Scientist: The target is a PPC domain-containing protein from Lactobacillales, with this sequence: MFYEKVGNDYLLRVEKNEEVLNSIQRLCQKEHIFSATFQGIGACDDVIISTYIPEKNDFVNHEKTGMLEMVSLMGNVRLKDNQFDQHAHASFSFLEDGKVNVLAGHLAKARISYTAEIRLTPINEKVTLTFDEKTGIDVWNLKQHL

The starting antibody Fv has these heavy and light chains: VH: QVQLQESGPGLVKPSETLSLTCTVSGFSVSGQELHWVRQAPGKGLEWLGVIRSKGDTYYNTPFTSRLTISVDTSKNQFSLKLSSVTAADTAVYYCARAGHNDLDHWGQGTLVTVSS VL: EIVLTQSPDFQSVTPKEKVTITCRASQSVKTFLHWYQQKPDQSPKLLIKHANLLASGIPSRFSGSGSGTDFTLTINSLEAEDAATYYCQQDNFLPWTFGQGTKLEIK

Predicted structure:
């Protein structure tokens, strides 16, 4: 991948056959980024997303191959037990039987078929996670409550 | 056909350097993530490290001072060097390719014995 | 480092029975968990990728489920050729780690 720091932000161009989340991790390791937000668009040929299935109380992965437009990518980088962690949601459009369809959810993997363009904005402080008993998930460890 | 084949000496003396080569066919090493995994006799699998598409590496913590993984794109080959070996380094060594971080293709493995 | 604990360590099984193997992670690995089969004197073979996705060429009697910390590999109708050692592996955190293995033998 190619990247460049522009102001406080990083612009990324992920190349063919590279994976989006691994590319973000490599940038963060190279530039010593511990917390950030990111967003982008691109073209993919192999994607895996997760959806919550209430009947199973579980997540289920869905793999889709072919010509996919990554219409949206949004996520953040934080620390979990002092280690790199990231969480992303994405939406993908594709043509099937002459109709435009969408696949969206928690992003597990996205392989680039042409290019992806991503803006990553570092957060100047280390953002950590805390376990939220009400929801049963790890959430941002933030101090103020309204 | 995607194929991986490990090669190297089956016997290495203590304190010396273990050196292995993984020769791949059916894909280019360029743009790929290749892993080394070992298995001591009668034991489970142990992840050693990875080399990524631009030559960057990550090594498992116990091996950071002794392990070197490299790539030769002209020969379509990956290499492993483990320095200062002991009997505890006796294992079957595998090279493997990752798909989406799942190790979807493995070599046949090569046994390396560390003995005087 | 993420510890993966498999259960059971060993199971003697009868053909055509349903077999369930579990893998528990020391902290959430989301859905970044894979299952491998290893027969004696062979290299590992990918069975299930990303918790529930069947790998190419794997029979439909194999299935996987789970997310977070608790994962399951199921063999719905065991065949004699399924006697092997099974490993889970996580990729959510570096370094990657494997479970200790579950050995299945035919009665």
């Amino acid at each position: 991948m190619f990247y460049e720091k522009v102001g406080n932000d990083y612009l990324l161009r992920v190349e063919k056959n590279e994976e989006v989340l691994n590319s973000i991790q490599r940038l963060c390791q190279k530039e010593h980024i511990f917390s950030a937000t990111f967003q982008g668009i691109g073209a993919c040929d192999d994607v895996i997303i997760s959806t919550y299935i209430p009947e199973k109380n579980d997540f289920v992965n869905h793999e889709k191959t072919g010509m996919l437009e990554m219409v949206s990518l949004m996520g953040n980088v934080r620390l979990k037990d002092n280690q790199f962690d990231q969480h992303a949601h994405a939406s993908f459009s594709f043509l099937e039987d002459g109709k435009v369809n969408v696949l969206a959810g928690h992003l597990a993997k996205a392989r680039i078929s042409y290019t992806a363009e991503i803006r990553l904005t570092p957060i100047n402080e280390k953002v950590t996670l805390t376990f939220d008993e009400k929801t049963g998930i790890d959430v941002w460890n933030l101090k103020q409550h309204l | 056909q995607v194929q991986l084949q490990e090669s190297g000496p089956g016997l290495v003396k203590p304190s010396e350097t273990l050196s292995l080569t993984c020769t791949v066919s059916g894909f280019s090493v360029s743009g790929q993530e290749l892993h080394w995994v070992r298995q001591a006799p009668g034991k489970g699998l142990e992840w050693l490290g990875v080399i990524r598409s631009k030559g960057d590496t990550y090594y498992n913590t116990p091996f950071t001072s002794r392990l070197t993984i490299s790539v030769d794109t002209s020969k379509n080959q990956f290499s492993l060097k483990l320095s200062s070996v002991t009997a505890a380094d006796t294992a079957v060594y595998y090279c493997a390719r990752a798909g989406h971080n799942d190790l979807d293709h493995w070599g046949q493995g090569t046994l390396v014995t560390v003995s005087s | 480092e993420i510890v993966l604990t498999q259960s059971p360590d060993f199971q003697s099984v009868t053909p055509k029975e349903k077999v369930t193997i579990t893998c528990r992670a020391s902290q959430s690995v989301k859905t970044f968990l894979h299952w491998y089969q290893q027969k004696p004197d062979q290299s590992p073979k990918l069975l299930i990728k990303h918790a529930n996705l069947l790998a190419s060429g794997i029979p439909s009697r194999f299935s996987g489920s789970g997310s977070g910390t608790d994962f399951t590999l199921t063999i719905n109708s065991l065949e004699a050729e399924d006697a092997a050692t099974y490993y889970c592996q996580q990729d959510n955190f570096l370094p990657w780690t494997f479970g200790q293995g579950t050995k299945l033998e035919i009665k």

Where do they meet?

Colleague: The light chain lies along the target strand running from Asp58 to Glu63 and also reaches Asp85 and Lys109. The heavy chain meets target Asp46, Ile48 and Lys109, along with a helix bearing Asn22 and Arg26. Numbering is sequential along each chain. All structures and binding effects here are computed, not measured.

Scientist: What does lysine in place of light Leu53 do?

Colleague: Predicted affinity is far lower. This CDR-L2 leucine rests against target Ile48 and Asn61, and a charge probably suits that partly nonpolar patch poorly. The mutant has no reliable pose to confirm this.

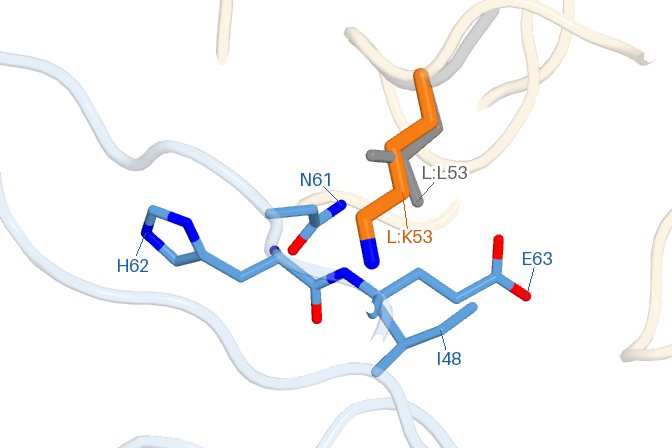
Lysine (orange) in place of light Leu53 (gray), overlaid on the earlier pose, with target Ile48, Asn61, His62 and Glu63 in blue. Here and below, any dashes link polar atoms that lie close in one sampled model; the description keeps to bonds found in a majority of the models.

Scientist: And leucine in place of light Ala51?

Colleague: It is expected to hurt, though with some doubt. Alanine grazes target Asn61, and leucine adds only glancing contact with Phe59 and Val60. Meanwhile, light Thr31 and Gly66 lose hydrogen bonds to target Ser50 and Asp58, respectively, so the bulk may displace its neighbors.

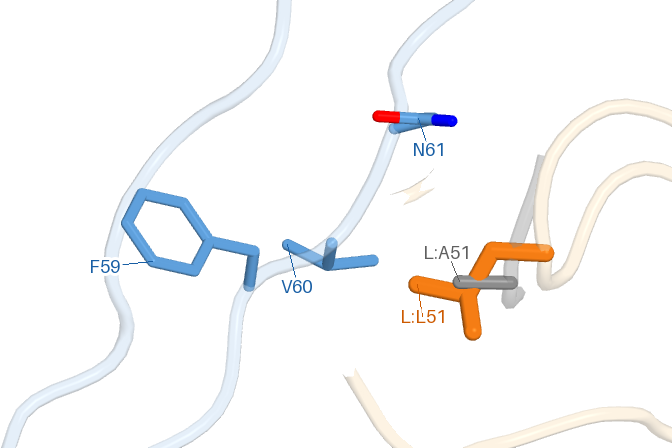
Leucine in place of light Ala51, beside target Phe59, Val60 and Asn61.

Scientist: What about tyrosine in place of light Lys30, together with threonine in place of light Leu94?

Colleague: That mutant is expected to be a much weaker binder. Light Lys30, though close to target Arg78, forms a salt bridge with Asp85 and a hydrogen bond to the Gln86 backbone, while light Leu94 only brushes the target. Losing the bridge could matter, but the pose is uncertain and the two mutations cannot be separated.

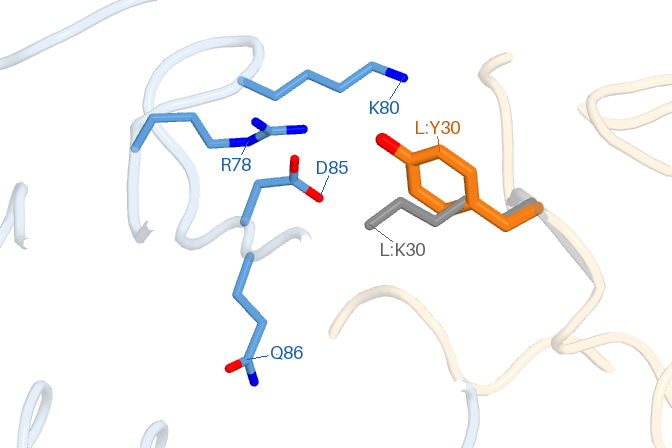
Tyrosine in place of light Lys30, overlaid on the earlier pose near target Arg78, Lys80, Asp85 and Gln86.

Scientist: How does leucine in place of heavy His100 fare?

Colleague: Predicted affinity is higher, making this the best design so far. The CDR-H3 histidine hydrogen-bonds to target Asp46 and lies against Asp46, Ile48 and Lys109. Leucine gives up the bond, keeps the packing and also reaches Arg111. It may fit better against isoleucine and the carbon stems of lysine and arginine, which are nonpolar despite their charged tips.

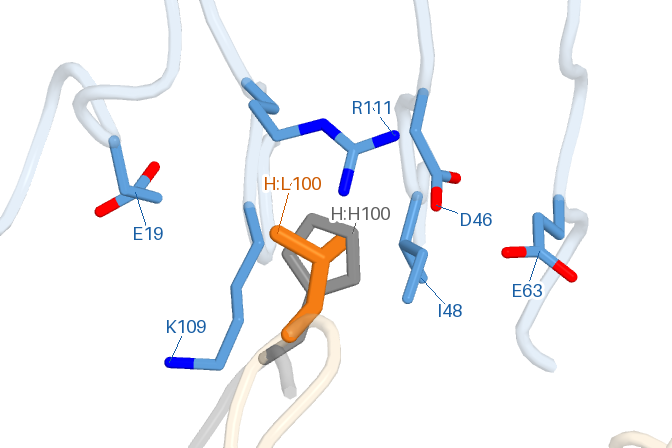
Leucine in place of heavy His100, among target Asp46, Ile48, Lys109 and Arg111.

Scientist: Building on that, what about threonine in place of heavy Gln32?

Colleague: Predicted affinity is about the same, so glutamine stays. It only skims target Asn17 from CDR-H1, and threonine makes no lasting contact, so little seems to be at stake.

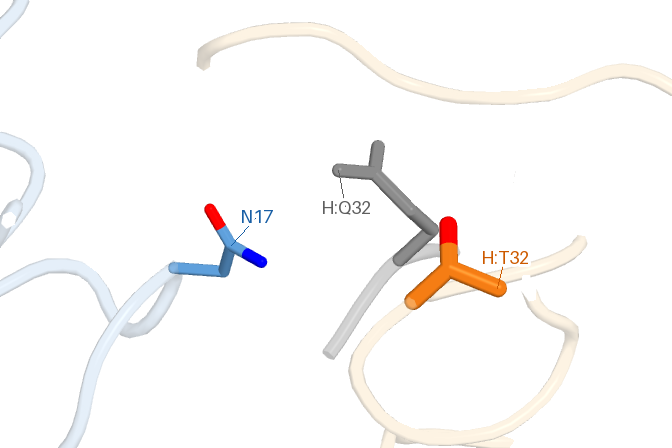
Threonine in place of heavy Gln32, near target Asn17.

Scientist: And tyrosine in place of light Asn52?

Colleague: This is expected to hurt badly. Asparagine fits against target Val60 and Asn61 and hydrogen-bonds to the Asn61 backbone. A large ring probably cannot reproduce that close approach, although the mutant cannot be placed with confidence.

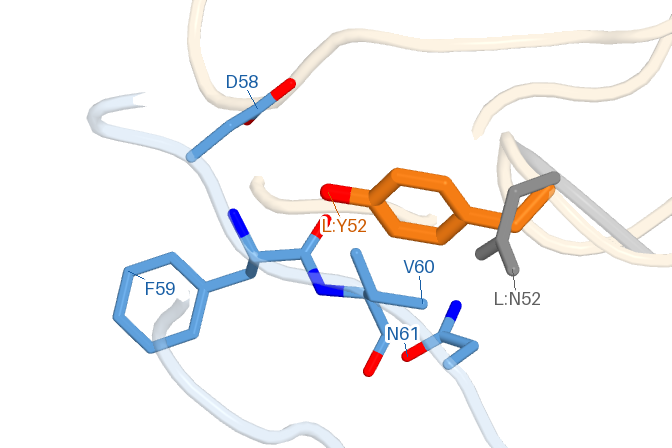
Tyrosine in place of light Asn52, overlaid on the earlier pose along target Asp58 to Asn61.

Scientist: Suppose there is arginine in place of light Thr31 and alanine in place of light Asp91?

Colleague: Predicted affinity is much lower. Threonine hydrogen-bonds to target Asn61, and aspartate forms a salt bridge with target Lys109. Alanine cannot keep that bridge, and arginine may crowd the strand. No dependable pose emerges, and either mutation could be responsible.

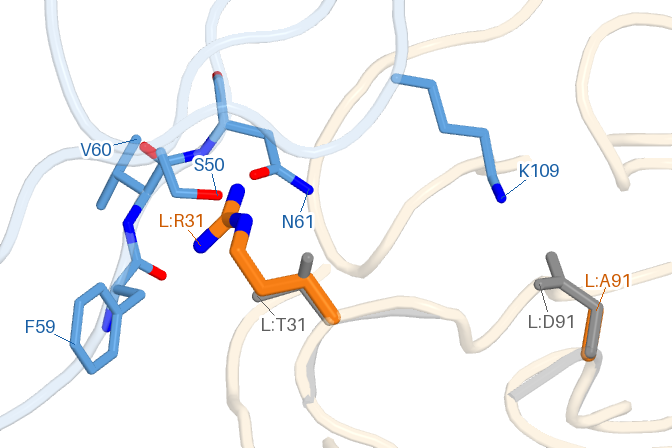
Arginine in place of light Thr31 and alanine in place of light Asp91, overlaid on the earlier pose with target Ser50, Asn61 and Lys109.

Scientist: What about just asparagine in place of light Thr31?

Colleague: A far weaker binder is expected. This CDR-L1 threonine both nestles against target Asn61 and bonds to it. Asparagine is polar too, so threonine's compact, branched shape may be what counts, but the new contacts are uncertain.

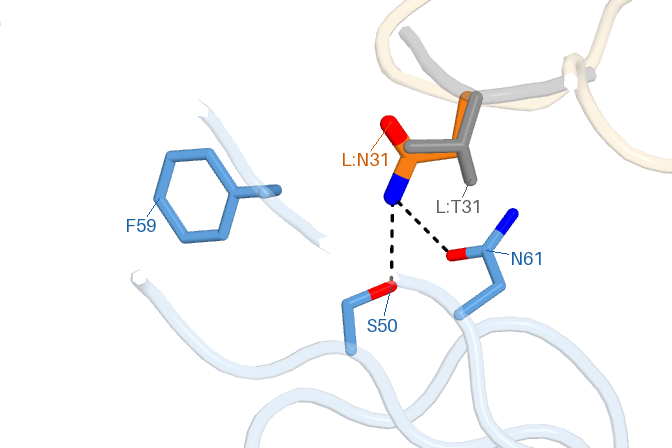
Asparagine in place of light Thr31, with target Ser50, Phe59 and Asn61.

Scientist: What happens with serine in place of heavy Lys54?

Colleague: It is expected to help, and it joins heavy Leu100 in the best design so far. The local contacts do not explain why: lysine has a salt bridge with target Glu15, while serine has no stable partner. Elsewhere, heavy Arg52 gains a salt bridge to target Glu18 and a hydrogen bond to Ser23, and heavy Gln32 settles against target Asn17. The smaller residue may let CDR-H2 sit more favorably.

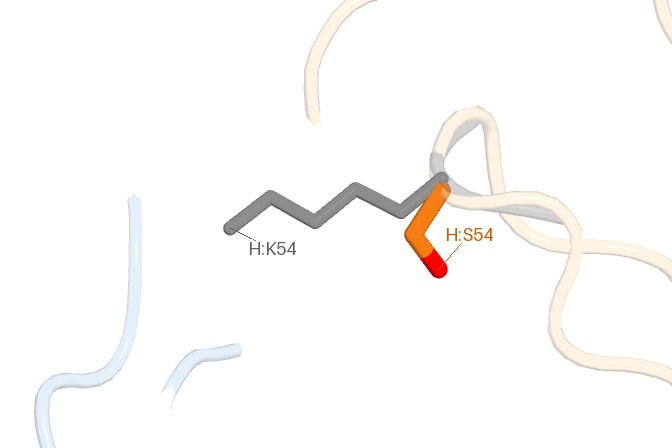
Serine in place of heavy Lys54, with the old binder overlaid on the new pose and no target residue near enough to draw.

Scientist: And serine in place of light Lys49?

Colleague: Predicted affinity drops sharply. This framework lysine forms a salt bridge with target Glu63. Short, neutral serine cannot replace it, which may be why the mutant has no trustworthy pose.

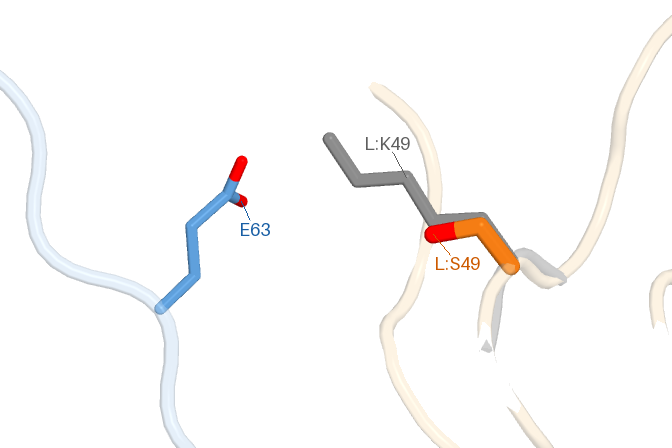
Serine in place of light Lys49, overlaid on the earlier pose beside target Glu63.

Scientist: How does tyrosine in place of light Asn52 do now that heavy Ser54 is present?

Colleague: Again, predicted affinity is far lower. Tyrosine hydrogen-bonds to target Asp58 and the Phe59 backbone, but the bond to the Asn61 backbone disappears. Light Ser67 also loses its backbone bond to target Asp58. The new contacts apparently do not make up for the disturbed fit along the strand.

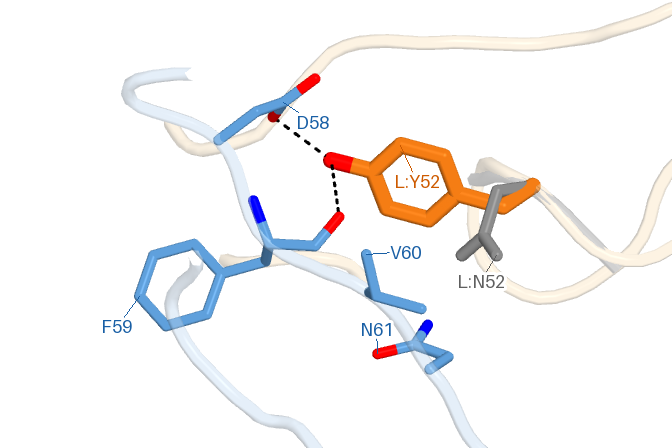
Tyrosine in place of light Asn52, with target Asp58, Phe59, Val60 and Asn61.

Scientist: What about proline in place of heavy Ser53, plus glycine in place of heavy Asn101?

Colleague: This mutant is expected to be a stronger binder, and both mutations enter the best design so far. Serine has no persistent contact, whereas proline sits against target Asn17 and Glu18. Asparagine grazes target Asn22 and Lys109, and glycine only Lys109. A backbone bond to target Asn17 shifts from heavy Ser30 to Gly31, and heavy Arg52 loses its bridge to target Glu18. Proline's packing or glycine's small size could help, but neither is tested alone.

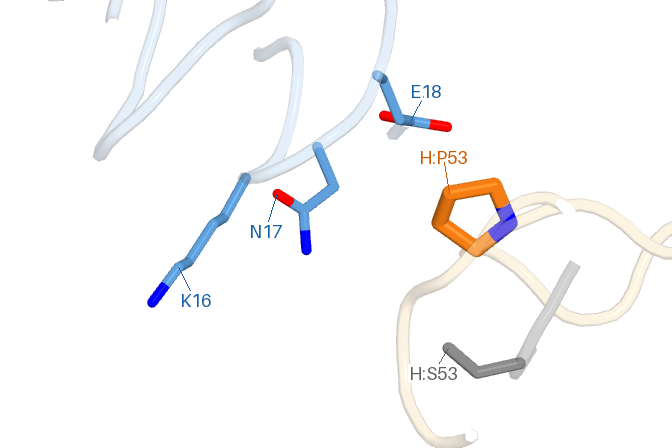
Proline in place of heavy Ser53, with the old binder overlaid on the new pose near target Lys16, Asn17 and Glu18.

Scientist: And tyrosine in place of light Lys49?

Colleague: It is expected to hurt greatly. The bridge to target Glu63 is no longer possible, and the pose is unresolved. Since small serine and large tyrosine both fare poorly, the positive charge is probably what matters.

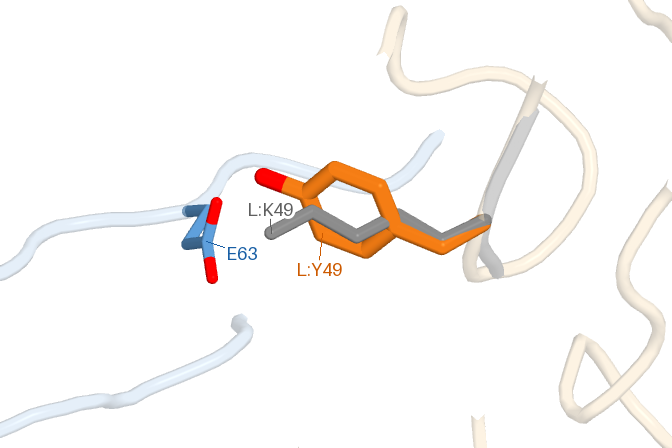
Tyrosine in place of light Lys49, overlaid on the earlier pose beside target Glu63.

Scientist: What does leucine in place of heavy Gly101 give?

Colleague: A much lower predicted affinity. Leucine presses against target Asn22 and Lys109, where glycine makes hardly any contact, but heavy Leu100 loses its packing with target Glu19. Bulk here may pull that neighbor out of position.

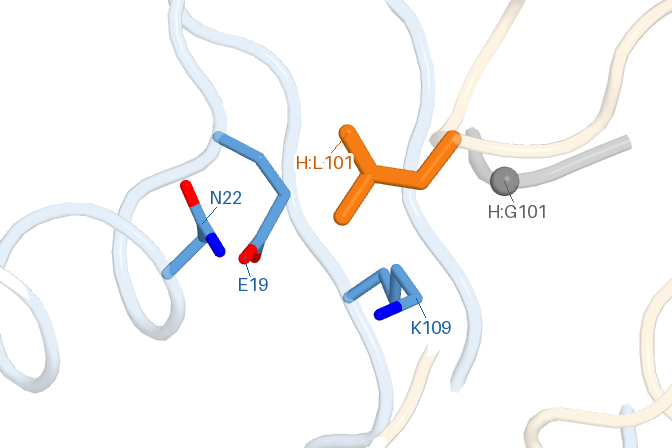
Leucine in place of heavy Gly101, with target Glu19, Asn22 and Lys109.

Scientist: How about leucine in place of light Lys30?

Colleague: The mutant is expected to bind far more weakly. The salt bridge to target Asp85 goes, and leucine finds no steady partner. Heavy Arg52 and Pro53 lose packing too, suggesting that this lysine helps orient the whole Fv.

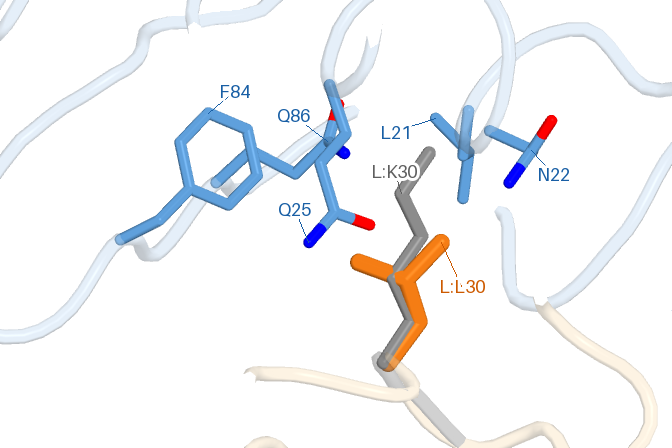
Leucine in place of light Lys30, with the old binder overlaid on the new pose near target Asn22, Gln25, Phe84 and Gln86.

Scientist: And phenylalanine in place of heavy Leu100?

Colleague: Predicted affinity is far lower. Phenylalanine keeps leucine's contacts and adds target Ala110, so the local contacts offer no explanation. Farther away, heavy Gly31 loses its bond to target Asn17, and heavy Arg52 leaves target Arg26. Perhaps the ring shifts the heavy chain.

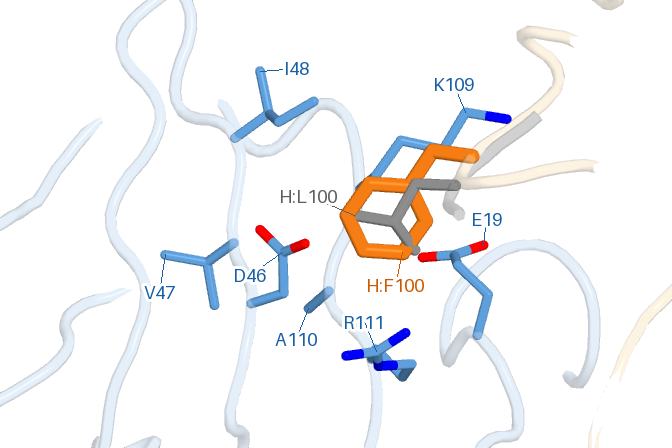
Phenylalanine in place of heavy Leu100, among target Glu19, Asp46, Ile48, Lys109, Ala110 and Arg111.

Scientist: Which design comes out best overall?

Colleague: The one with heavy Pro53, Ser54, Leu100 and Gly101 and an unchanged light chain. Its predicted affinity is far higher than the starting design's, and its interface is modelled with confidence. Its sequence is: VH: QVQLQESGPGLVKPSETLSLTCTVSGFSVSGQELHWVRQAPGKGLEWLGVIRPSGDTYYNTPFTSRLTISVDTSKNQFSLKLSSVTAADTAVYYCARAGLGDLDHWGQGTLVTVSS VL: EIVLTQSPDFQSVTPKEKVTITCRASQSVKTFLHWYQQKPDQSPKLLIKHANLLASGIPSRFSGSGSGTDFTLTINSLEAEDAATYYCQQDNFLPWTFGQGTKLEIK

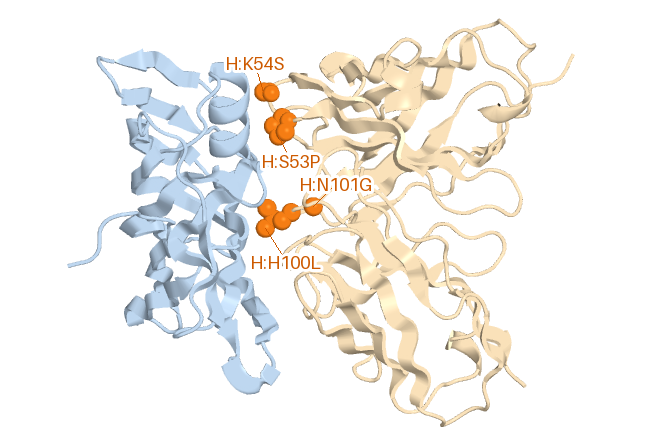
The whole final complex, with the target pale blue, the binder pale orange and side chains that differ from the start as orange spheres.

Scientist: So what does this target want from a binder?

Colleague: On the light chain, the predictions favor lysines at 30 and 49, facing target Asp85 and Glu63. They also favor compact, polar Thr31 and Asn52 and nonpolar Leu53 around target Asn61, probably with a small residue at light 51. Light Asp91 pairs with target Lys109, though its contribution is never isolated.

On the heavy chain, they favor leucine over either ring at 100, serine over lysine at 54, and Pro53 together with Gly101. They argue against removing those light-chain charges, crowding the target strand or adding bulk at heavy 100 and 101, where extra local contact comes with losses elsewhere.